# Antibody mutations at a mixed acidic and nonpolar enzyme surface

An exposed carboxylate is well solvated, and a binder that covers it must replace the water it displaces. Nearby nonpolar side chains pose a different problem, that of matching shape. Both arise at this site on a PPOX class probable F420-dependent enzyme of the Rv3369 family from Actinomycetes, where D59 and D89 lie among valine, leucine and proline residues.

Target: MVTFEQTAQFRRRIADTIVWLTTVTSTGKPAPKPVWFVFDGESFLIFSEPGALKMKHIDANPNVALHFNIAPDGEDVLVVSGTAEVVPDVLPSTAPGYLDKYEAHYPRIGHDRDSVDATYSAAIRVTPTRSWGF

Starting antibody Fv: VH: QVQLVQSGAEVKKPGSSVKVSCKAFGGTFSNIAFSWVRQAPGQGLEWMGRIIVIKGVTNYAQKFQGRVTLIADKSTNTAYMELSSLRSEDTAVYYCAGRPILTPRWSRGIWGQGTMVTVSS VL: DIQMTQSPSSLSASVGDRVTITCRASQGVVKALAWYQQKPEKAPKSLIYAASTLDSGVPSRFSGSGSGTDFTLTISSLQPEDFATYYCQQLLYLPRTFGGGTKVEIK

Computed backbone of the complex, before any changes:
């Protein structure tokens, strides 16, 4: 892992549909989950139900990792580590780029703009600190 | 550094409406979430609702749903709270509190000075 | 709605005393908890956000702790300017409910 930089690879990968958010459980175990995300130029924004397990994990241990799916040939590897915090007053509909990226998918998951905002009302901000990739 | 300045005190009759303004100076108005909080004489703080300026998204406490309307006017950098069908128990100081959003860390709220609204016959 | 139960509702203390105020949420709010100070006839002033982070300009005698449902505001050595009413507020759920307040009075 080296100090995080917004490389050309990174800038390309922020267009991906999902990233894998790994949190640490209360017993120190890794818990990876696929999540939707946007990057606002400084940090990632990820939205969760307020009662989800990832919320409790981050509360107890803010250290997280984000990794992207690799290419079929095992190339295009990118892992980012950072710290997570819950931030108020940030919603999927108000986060820059979130609607552009995901709103077309809302009907498929049984949601609309209002119901996504109401359900995934907890914003998680991940500040990247280190990364690794090829 | 954001500063919030509210409109002056108002005396209203029961059944009427009041519209309290909250003008923001400094900062970027579109990046603010405004909460409205009231405090009846001798009482605690009561959260009424929130507006997130950038998209005009509002949420209201159930107690005020249907009577309160929150507005943000980007052209004047002013947030408004309108409360209708006033009753004597709506007598309170009304505060706006602004929080810059979309920052790397939690930002604290900046409070307006308060607006006294008195509802009497 | 999340109920925020603040204790005590009032207390008397002397300058130099250690003061502890508690706030309990009816369900977990992680660290989405703020503390405010309010003096008579003044707007509230932010003291602490994210349960334990002091706002800029807040004296180091103030500290916050807790997570989930149980939170504490501590004033390590009470000063004359600290006689005020203190409120907690949860910021995870809507409505953003406040505690009932704790009035700190001179003994």
């Amino acid at each position: 892992m080296v100090t995080f930089e917004q490389t050309a690879q990174f800038r390309r990968r922020i267009a991906d549909t999902i990233v894998w958010l790994t949190t640490v459980t209360s017993t120190g175990k890794p818990a990876p989950k696929p999540v939707w995300f946007v990057f606002d130029g400084e940090s990632f924004l990820i939205f969760s139900e307020p009662g989800a397990l990832k919320m409790k994990h981050i509360d107890a241990n803010p250290n997280v990792a984000l990794h992207f799916n690799i290419a079929p040939d095992g190339e295009d590897v990118l892992v980012v580590s950072g710290t997570a915090e819950v931030v108020p007053d940030v919603l999927p509909s108000t986060a820059p780029g979130y609607l552009d990226k995901y709103e077309a998918h809302y009907p498929r998951i049984g949601h609309d703009r209002d119901s996504v905002d109401a359900t995934y009302s907890a914003a998680i901000r991940v500040t990247p600190t280190r990364s690794w990739g090829f | 550094q954001v500063q919030l300045v509210q409109s002056g005190a108002e005396v209203k009759k029961p059944g009427s409406s009041v519209k309290v303004s909250c003008k923001a100076f400094g900062g970027t108005f579109s990046n603010i979430a405004f909460s409205w909080v009231r405090q009846a004489p001798g009482q605690g703080l009561e959260w009424m609702g929130r507006i997130i300026v950038i998209k005009g998204v509002t949420n209201y406490a159930q107690k005020f749903q249907g009577r309160v309307t929150l507005i943000a006017d980007k052209s004047t950098n002013t947030a408004y709270m309108e409360l209708s069908s006033l009753r004597s128990e709506d007598t309170a100081v009304y505060y706006c509190a602004g929080r810059p959003i979309l920052t790397p860390r939690w930002s604290r709220g900046i409070w307006g000075q308060g607006t006294m609204v008195t509802v009497s016959s | 709605d999340i109920q925020m139960t603040q204790s005590p509702s009032s207390l008397s203390a002397s300058v130099g005393d250690r003061v502890t105020i508690t706030c309990r949420a009816s369900q977990g709010v992680v660290k989405a908890l703020a503390w405010y100070q309010q003096k008579p006839e003044k707007a509230p002033k932010s003291l602490i956000y994210a349960a334990s982070t002091l706002d800029s300009g807040v004296p180091s005698r103030f500290s916050g702790s807790g997570s989930g449902t149980d939170f504490t505001l501590t004033i390590s050595s009470l000063q004359p300017e600290d006689f005020a009413t203190y409120y907690c507020q949860q910021l995870l759920y809507l409505p953003r409910t406040f505690g009932g307040g704790t009035k700190v009075e001179i003994k």

Residues are numbered sequentially along each chain, not by an antibody convention. Every structure and binding outcome described here is computed rather than measured. Each round mutates the best design so far and is compared with it.

## Round 1: heavy-chain I to L at position 52 and W to I at position 106

I52, in CDR-H2, rests against target L91 and T94. W106, in CDR-H3, covers target V86, V87 and P88 and hydrogen-bonds to the V86 backbone. The pair ranks far lower and is discarded. L52 keeps its contacts and adds target D89, whereas I106 touches only V87. Losing the broad indole is a plausible cause, although neither mutation is isolated.

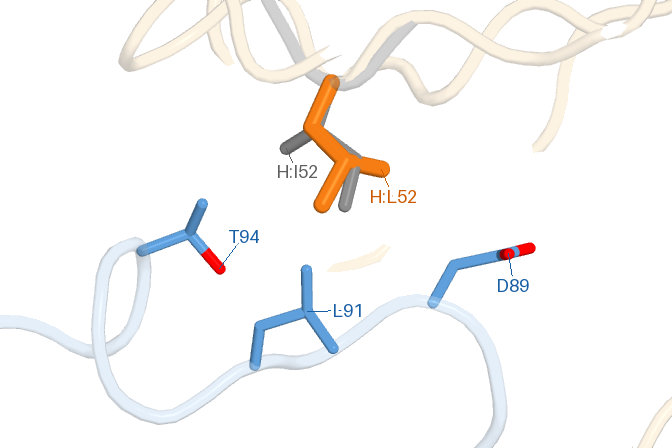
Heavy-chain I to L at position 52 beside target D89, L91 and T94, with the old side chain gray, the new one orange and target residues blue. The close-ups each come from a single predicted structure, whose polar contacts are dashed; the text follows the consensus of the predictions, so the two can differ.

## Round 2: heavy-chain V to P at position 57 and R to G at position 105

V57, in CDR-H2, contacts target T94, while R105, in CDR-H3, only grazes target E85. These mutations are predicted to be advantageous, and both are kept. P57 reaches target L91 as well as T94, and G105 remains peripheral. Heavy-chain K55 loses its packing on T94, and heavy-chain T103 its backbone hydrogen bond to target R125. Added packing or altered loop flexibility could explain the gain.

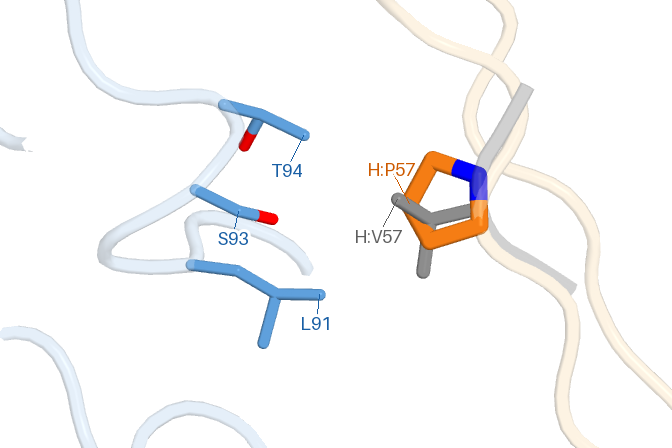
Heavy-chain V to P at position 57, with target L91, S93 and T94.

## Round 3: heavy-chain I to A at position 54

I54, in CDR-H2, lies against target T94. Its truncation is predicted to be tolerated, with no clear gain, so isoleucine stays. A54 scarcely reaches T94 and heavy-chain P57 loses its packing, but a new salt bridge between heavy-chain K55 and target D117 may compensate.

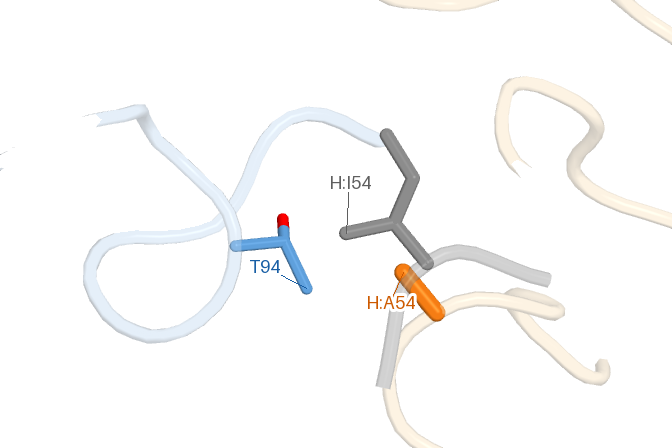
Heavy-chain I to A at position 54, with target T94.

## Round 4: light-chain R to H at position 96

R96, in CDR-L3, forms a salt bridge with target D89. The histidine variant ranks higher and becomes the best design so far, although H96 hardly contacts D89. Heavy-chain R50 and R99 already pair with that carboxylate, so a third arginine may cost more in repulsion and desolvation than it returns.

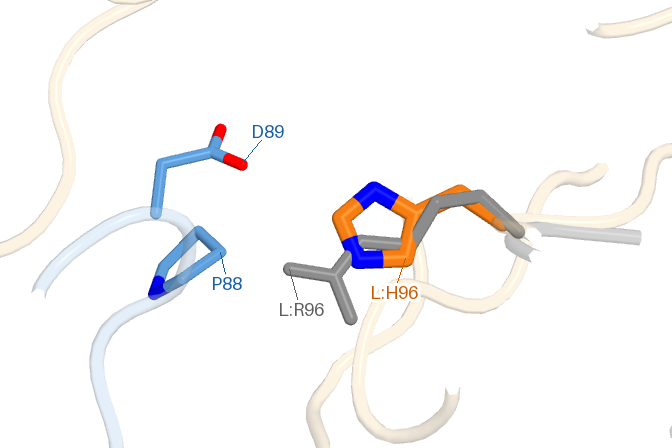
Light-chain R to H at position 96, with target P88 and D89.

## Round 5: heavy-chain R to K at position 50 and light-chain V to F at position 30

R50, in CDR-H2, packs and pairs with target D89. V30, in CDR-L1, sits against target M55, D59 and V86. The combination is predicted to be severely damaging and is dropped. No reliable binding geometry emerges, so new contacts cannot be assigned. Lysine may reproduce the guanidinium's hydrogen bonds poorly, or phenylalanine may be too large.

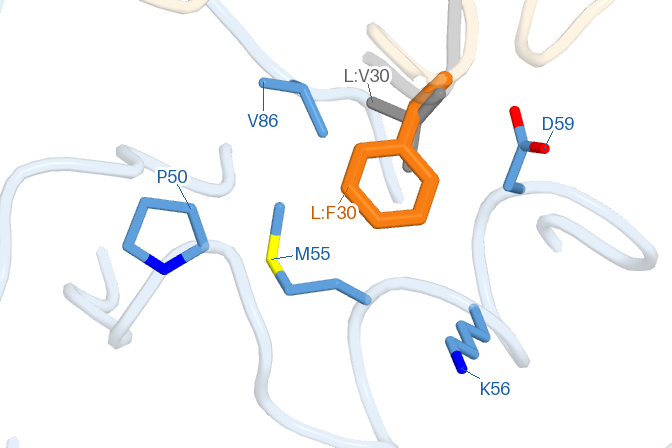
Light-chain V to F at position 30, with target P50, M55, K56, D59 and V86.

## Round 6: light-chain Y to M at position 93

Y93, in CDR-L3, leans on target P50. The rank is essentially unchanged, and tyrosine is retained. M93 also contacts P50, while heavy-chain W106 gains packing against target E85. An aromatic ring therefore seems unnecessary at position 93.

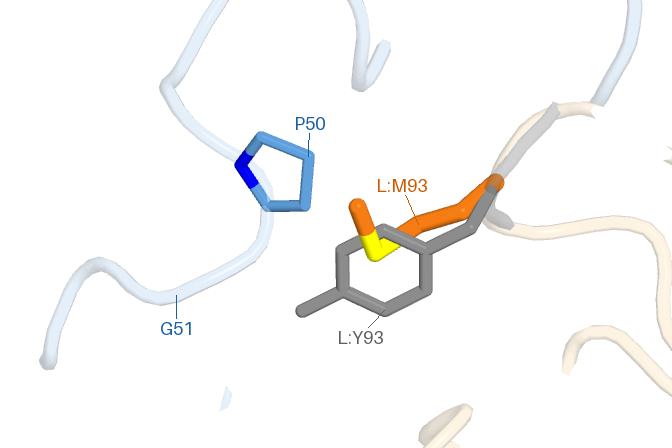
Light-chain Y to M at position 93, with target P50 and G51.

## Round 7: heavy-chain P to N at position 57 and I to M at position 101

P57 contacts target L91 and T94, and I101, in CDR-H3, contacts target D89. Little change in affinity is expected, and neither mutation is adopted. N57 preserves the packing and adds a hydrogen bond to target S93, while M101 largely withdraws from D89. The effects may cancel, or both may be small.

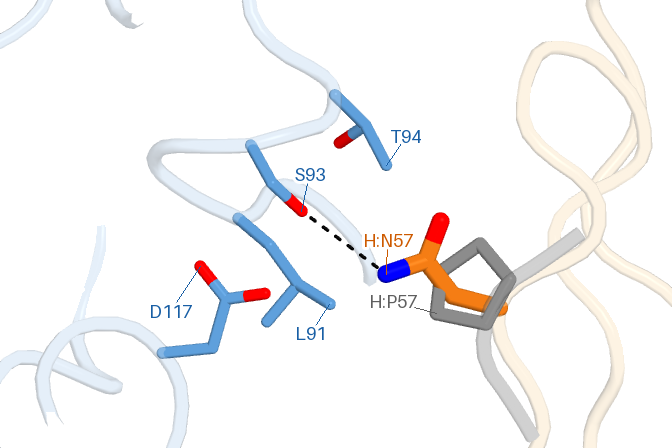
Heavy-chain P to N at position 57, with target L91, S93, T94 and D117.

## Round 8: heavy-chain I to V at position 101 and light-chain A to V at position 32

I101 rests on target D89, whereas A32, in CDR-L1, has no consistent target contact. Together the mutations are expected to enhance affinity, and both are carried forward. V101 stays against D89, and V32 reaches target V86 and P88. Heavy-chain W106 gains a hydrogen bond to target E85, while heavy-chain R50 loses packing on D89 but keeps its salt bridge. Filling nonpolar space with V32 is an attractive explanation, though its share is unresolved.

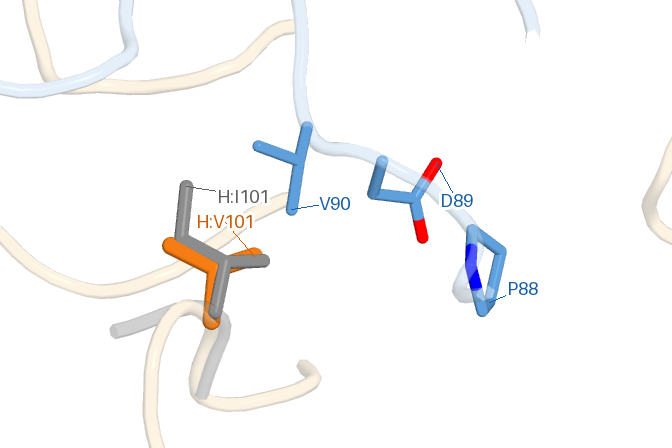
Heavy-chain I to V at position 101, with target P88, D89 and V90.

## Round 9: heavy-chain R to E at position 99 and light-chain V to I at position 30

R99, in CDR-H3, pairs with target D89 and hydrogen-bonds to the backbone of target P88. V30 contacts target M55, D59 and V86. The variant ranks lower and is set aside. I30 keeps the same partners, but E99 brings negative charge close to D89, making repulsion the likelier cause. Light-chain S67 also loses its hydrogen bond to D59.

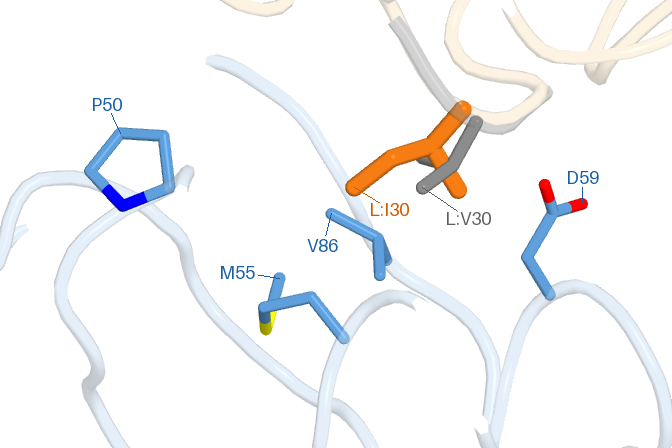
Light-chain V to I at position 30, with target P50, M55, D59 and V86.

## Round 10: heavy-chain K to T at position 55 and light-chain V to L at position 32

K55, in CDR-H2, brushes target S93, T94 and L99, while V32 contacts target V86 and P88. The pair is predicted to be tolerated without improving the design, and is not kept. T55 hydrogen-bonds to the backbone of S93, and L32 preserves the packing, suggesting room for a somewhat larger aliphatic group.

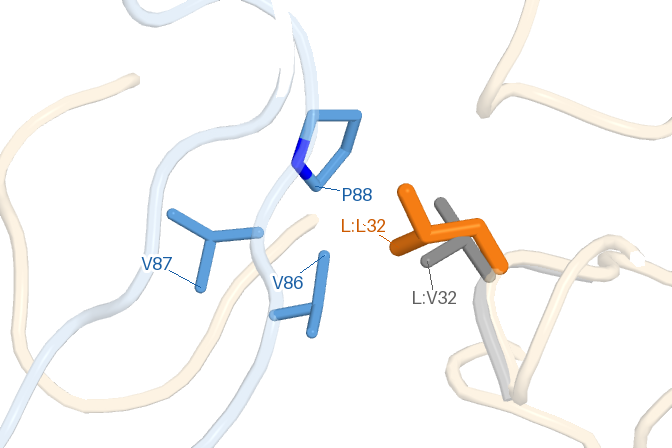
Light-chain V to L at position 32, with target V86, V87 and P88.

## Round 11: heavy-chain W to A at position 106 and light-chain V to N at position 30

W106 now hydrogen-bonds to target E85 and covers target V87 and P88. V30 lies against target M55, D59 and V86. These mutations are expected to reduce affinity and are rejected. A106 makes no lasting contact, while N30 retains D59 and V86 and hydrogen-bonds to the M55 backbone. That bond probably cannot repay the lost nonpolar surface.

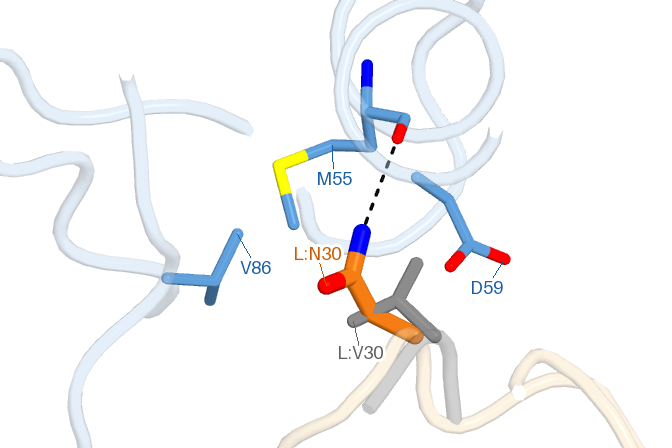
Light-chain V to N at position 30, with target M55, D59 and V86.

## Round 12: heavy-chain I to L at position 52 and light-chain Y to K at position 93

I52 now touches target D89, L91 and T94, and Y93 touches target P50. The variant ranks lower, so both original residues stay. L52 and K93 keep the same partners, and the contacts do not explain the decline.

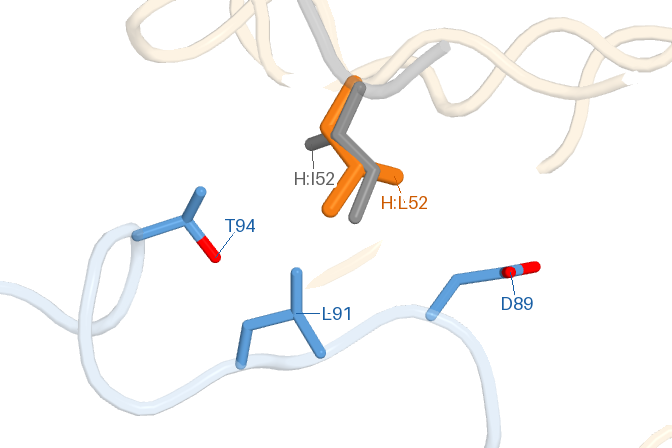
Heavy-chain I to L at position 52, with target D89, L91 and T94.

## Round 13: heavy-chain A to L at position 33 and light-chain Y to G at position 93

A33, in CDR-H1, sits against target D89, and Y93 against target P50. A large reduction in affinity is expected, and the pair is discarded. G93 loses P50. L33 still touches D89, but heavy-chain I52 and V101 no longer do, suggesting that leucine crowds the space around the carboxylate. Either effect could contribute.

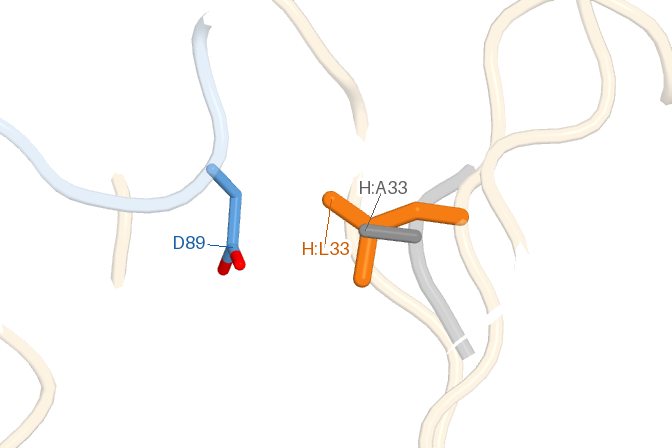
Heavy-chain A to L at position 33, with target D89.

## Round 14: heavy-chain R to A at position 99 and light-chain V to P at position 32

R99 engages target D89 and the P88 backbone, while V32 spans target V86 and P88. This combination is predicted to be damaging and is not retained. A99 only skims D89, P32 keeps V86 alone, and light-chain S67 loses its bond to target D59. The missing salt bridge and reduced packing may both matter.

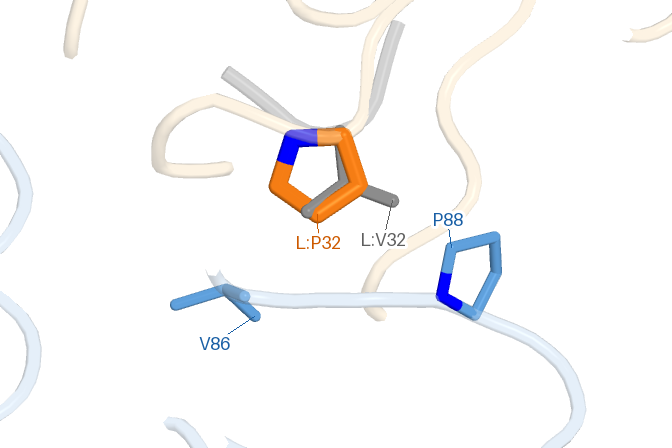
Light-chain V to P at position 32, with target V86 and P88.

## Round 15: heavy-chain R to L at position 50 and light-chain K to L at position 31

R50 pairs with target D89. K31, in CDR-L1, pairs with target D59 and hydrogen-bonds to its backbone. The design ranks far lower and is dropped. Each leucine makes only marginal contact with its aspartate, and packing around target L91 and T94 rearranges. Removing salt bridges at both aspartates probably accounts for the loss.

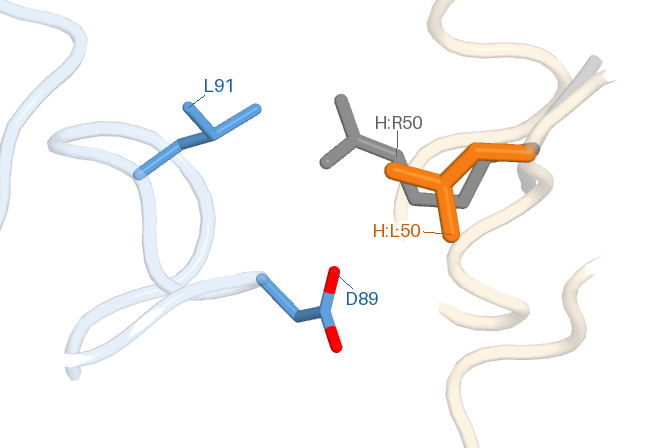
Heavy-chain R to L at position 50, with target D89 and L91.

## Round 16: heavy-chain V to R at position 101 and W to F at position 106

V101 contacts target D89, while W106 engages target E85, V87 and P88. Reduced affinity is expected, and neither mutation is kept. R101 finds no stable partner, and F106 retains only P88. Phenylalanine is smaller and lacks the indole NH, while another arginine may be unfavorable beside those already serving D89.

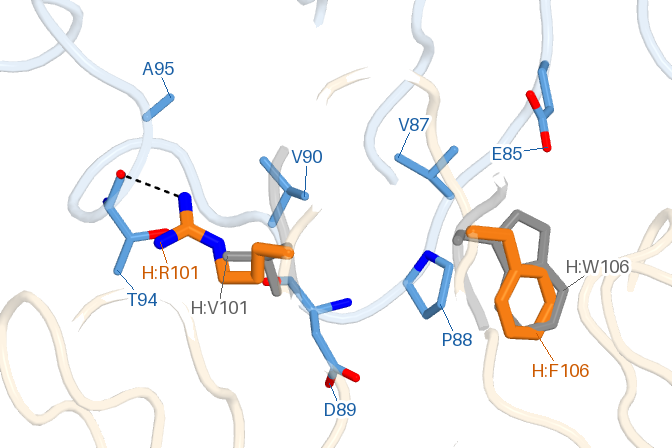
Heavy-chain W to F at position 106 and V to R at position 101, with target E85, V87, P88, D89 and V90.

## Round 17: heavy-chain L to Y at position 102

L102, in CDR-H3, lies against target V90 and P96. The mutation is predicted to be damaging, so leucine remains. Y102 keeps P96 and hydrogen-bonds to the side chain and backbone of target T94, but loses V90. Aliphatic fit appears more valuable here than the added polar contacts.

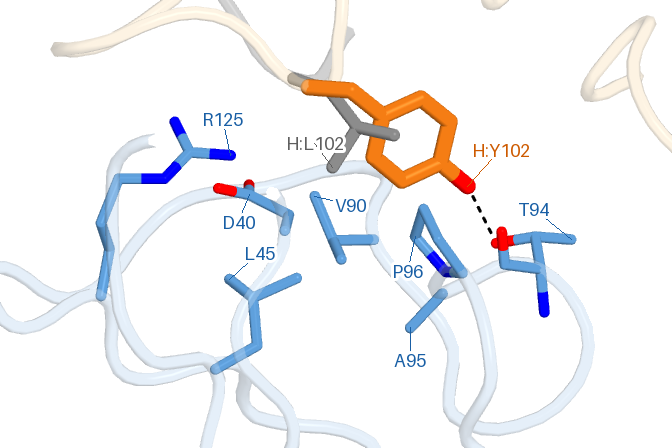
Heavy-chain L to Y at position 102, with target V90, T94, A95 and P96.

## The resulting design

The overall best design comes from round 8. It carries heavy-chain P57, V101 and G105 with light-chain V32 and H96, ranks far higher than the starting antibody, and has a confidently predicted interface.

Final Fv: VH: QVQLVQSGAEVKKPGSSVKVSCKAFGGTFSNIAFSWVRQAPGQGLEWMGRIIVIKGPTNYAQKFQGRVTLIADKSTNTAYMELSSLRSEDTAVYYCAGRPVLTPGWSRGIWGQGTMVTVSS VL: DIQMTQSPSSLSASVGDRVTITCRASQGVVKVLAWYQQKPEKAPKSLIYAASTLDSGVPSRFSGSGSGTDFTLTISSLQPEDFATYYCQQLLYLPHTFGGGTKVEIK

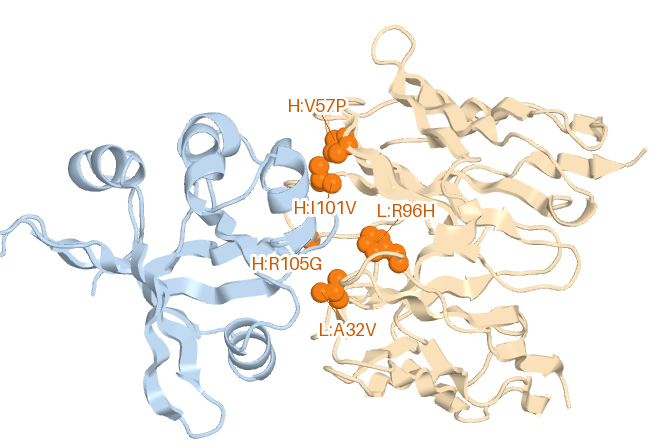
The final complex, with the target pale blue, the antibody pale orange and side chains that differ from the start as orange spheres.

## What this target wants from a binder

The predictions favor arginines at heavy-chain positions 50 and 99 for target D89, surrounded by compact heavy-chain A33 and V101, and histidine over a third arginine at light-chain position 96. Target D59 is served by light-chain K31 and the framework residue S67.

The nonpolar surface favors heavy-chain W106 over target V87 and P88, light-chain valine or leucine at position 32 against V86 and P88, and light-chain V30 against M55 and V86. Heavy-chain I52 suits target L91 and T94, and heavy-chain L102 suits V90 and P96. Tyrosine or methionine at light-chain position 93 covers target P50, while heavy-chain positions 54, 55 and 57 appear more permissive.

The predictions argue against negative charge or extra bulk beside D89, stripping the aspartates of their principal partners, shrinking W106, and trading aliphatic packing for hydrogen bonds at heavy-chain position 102. Except for the last, these cautions rest on paired mutations and remain inferences about individual residues.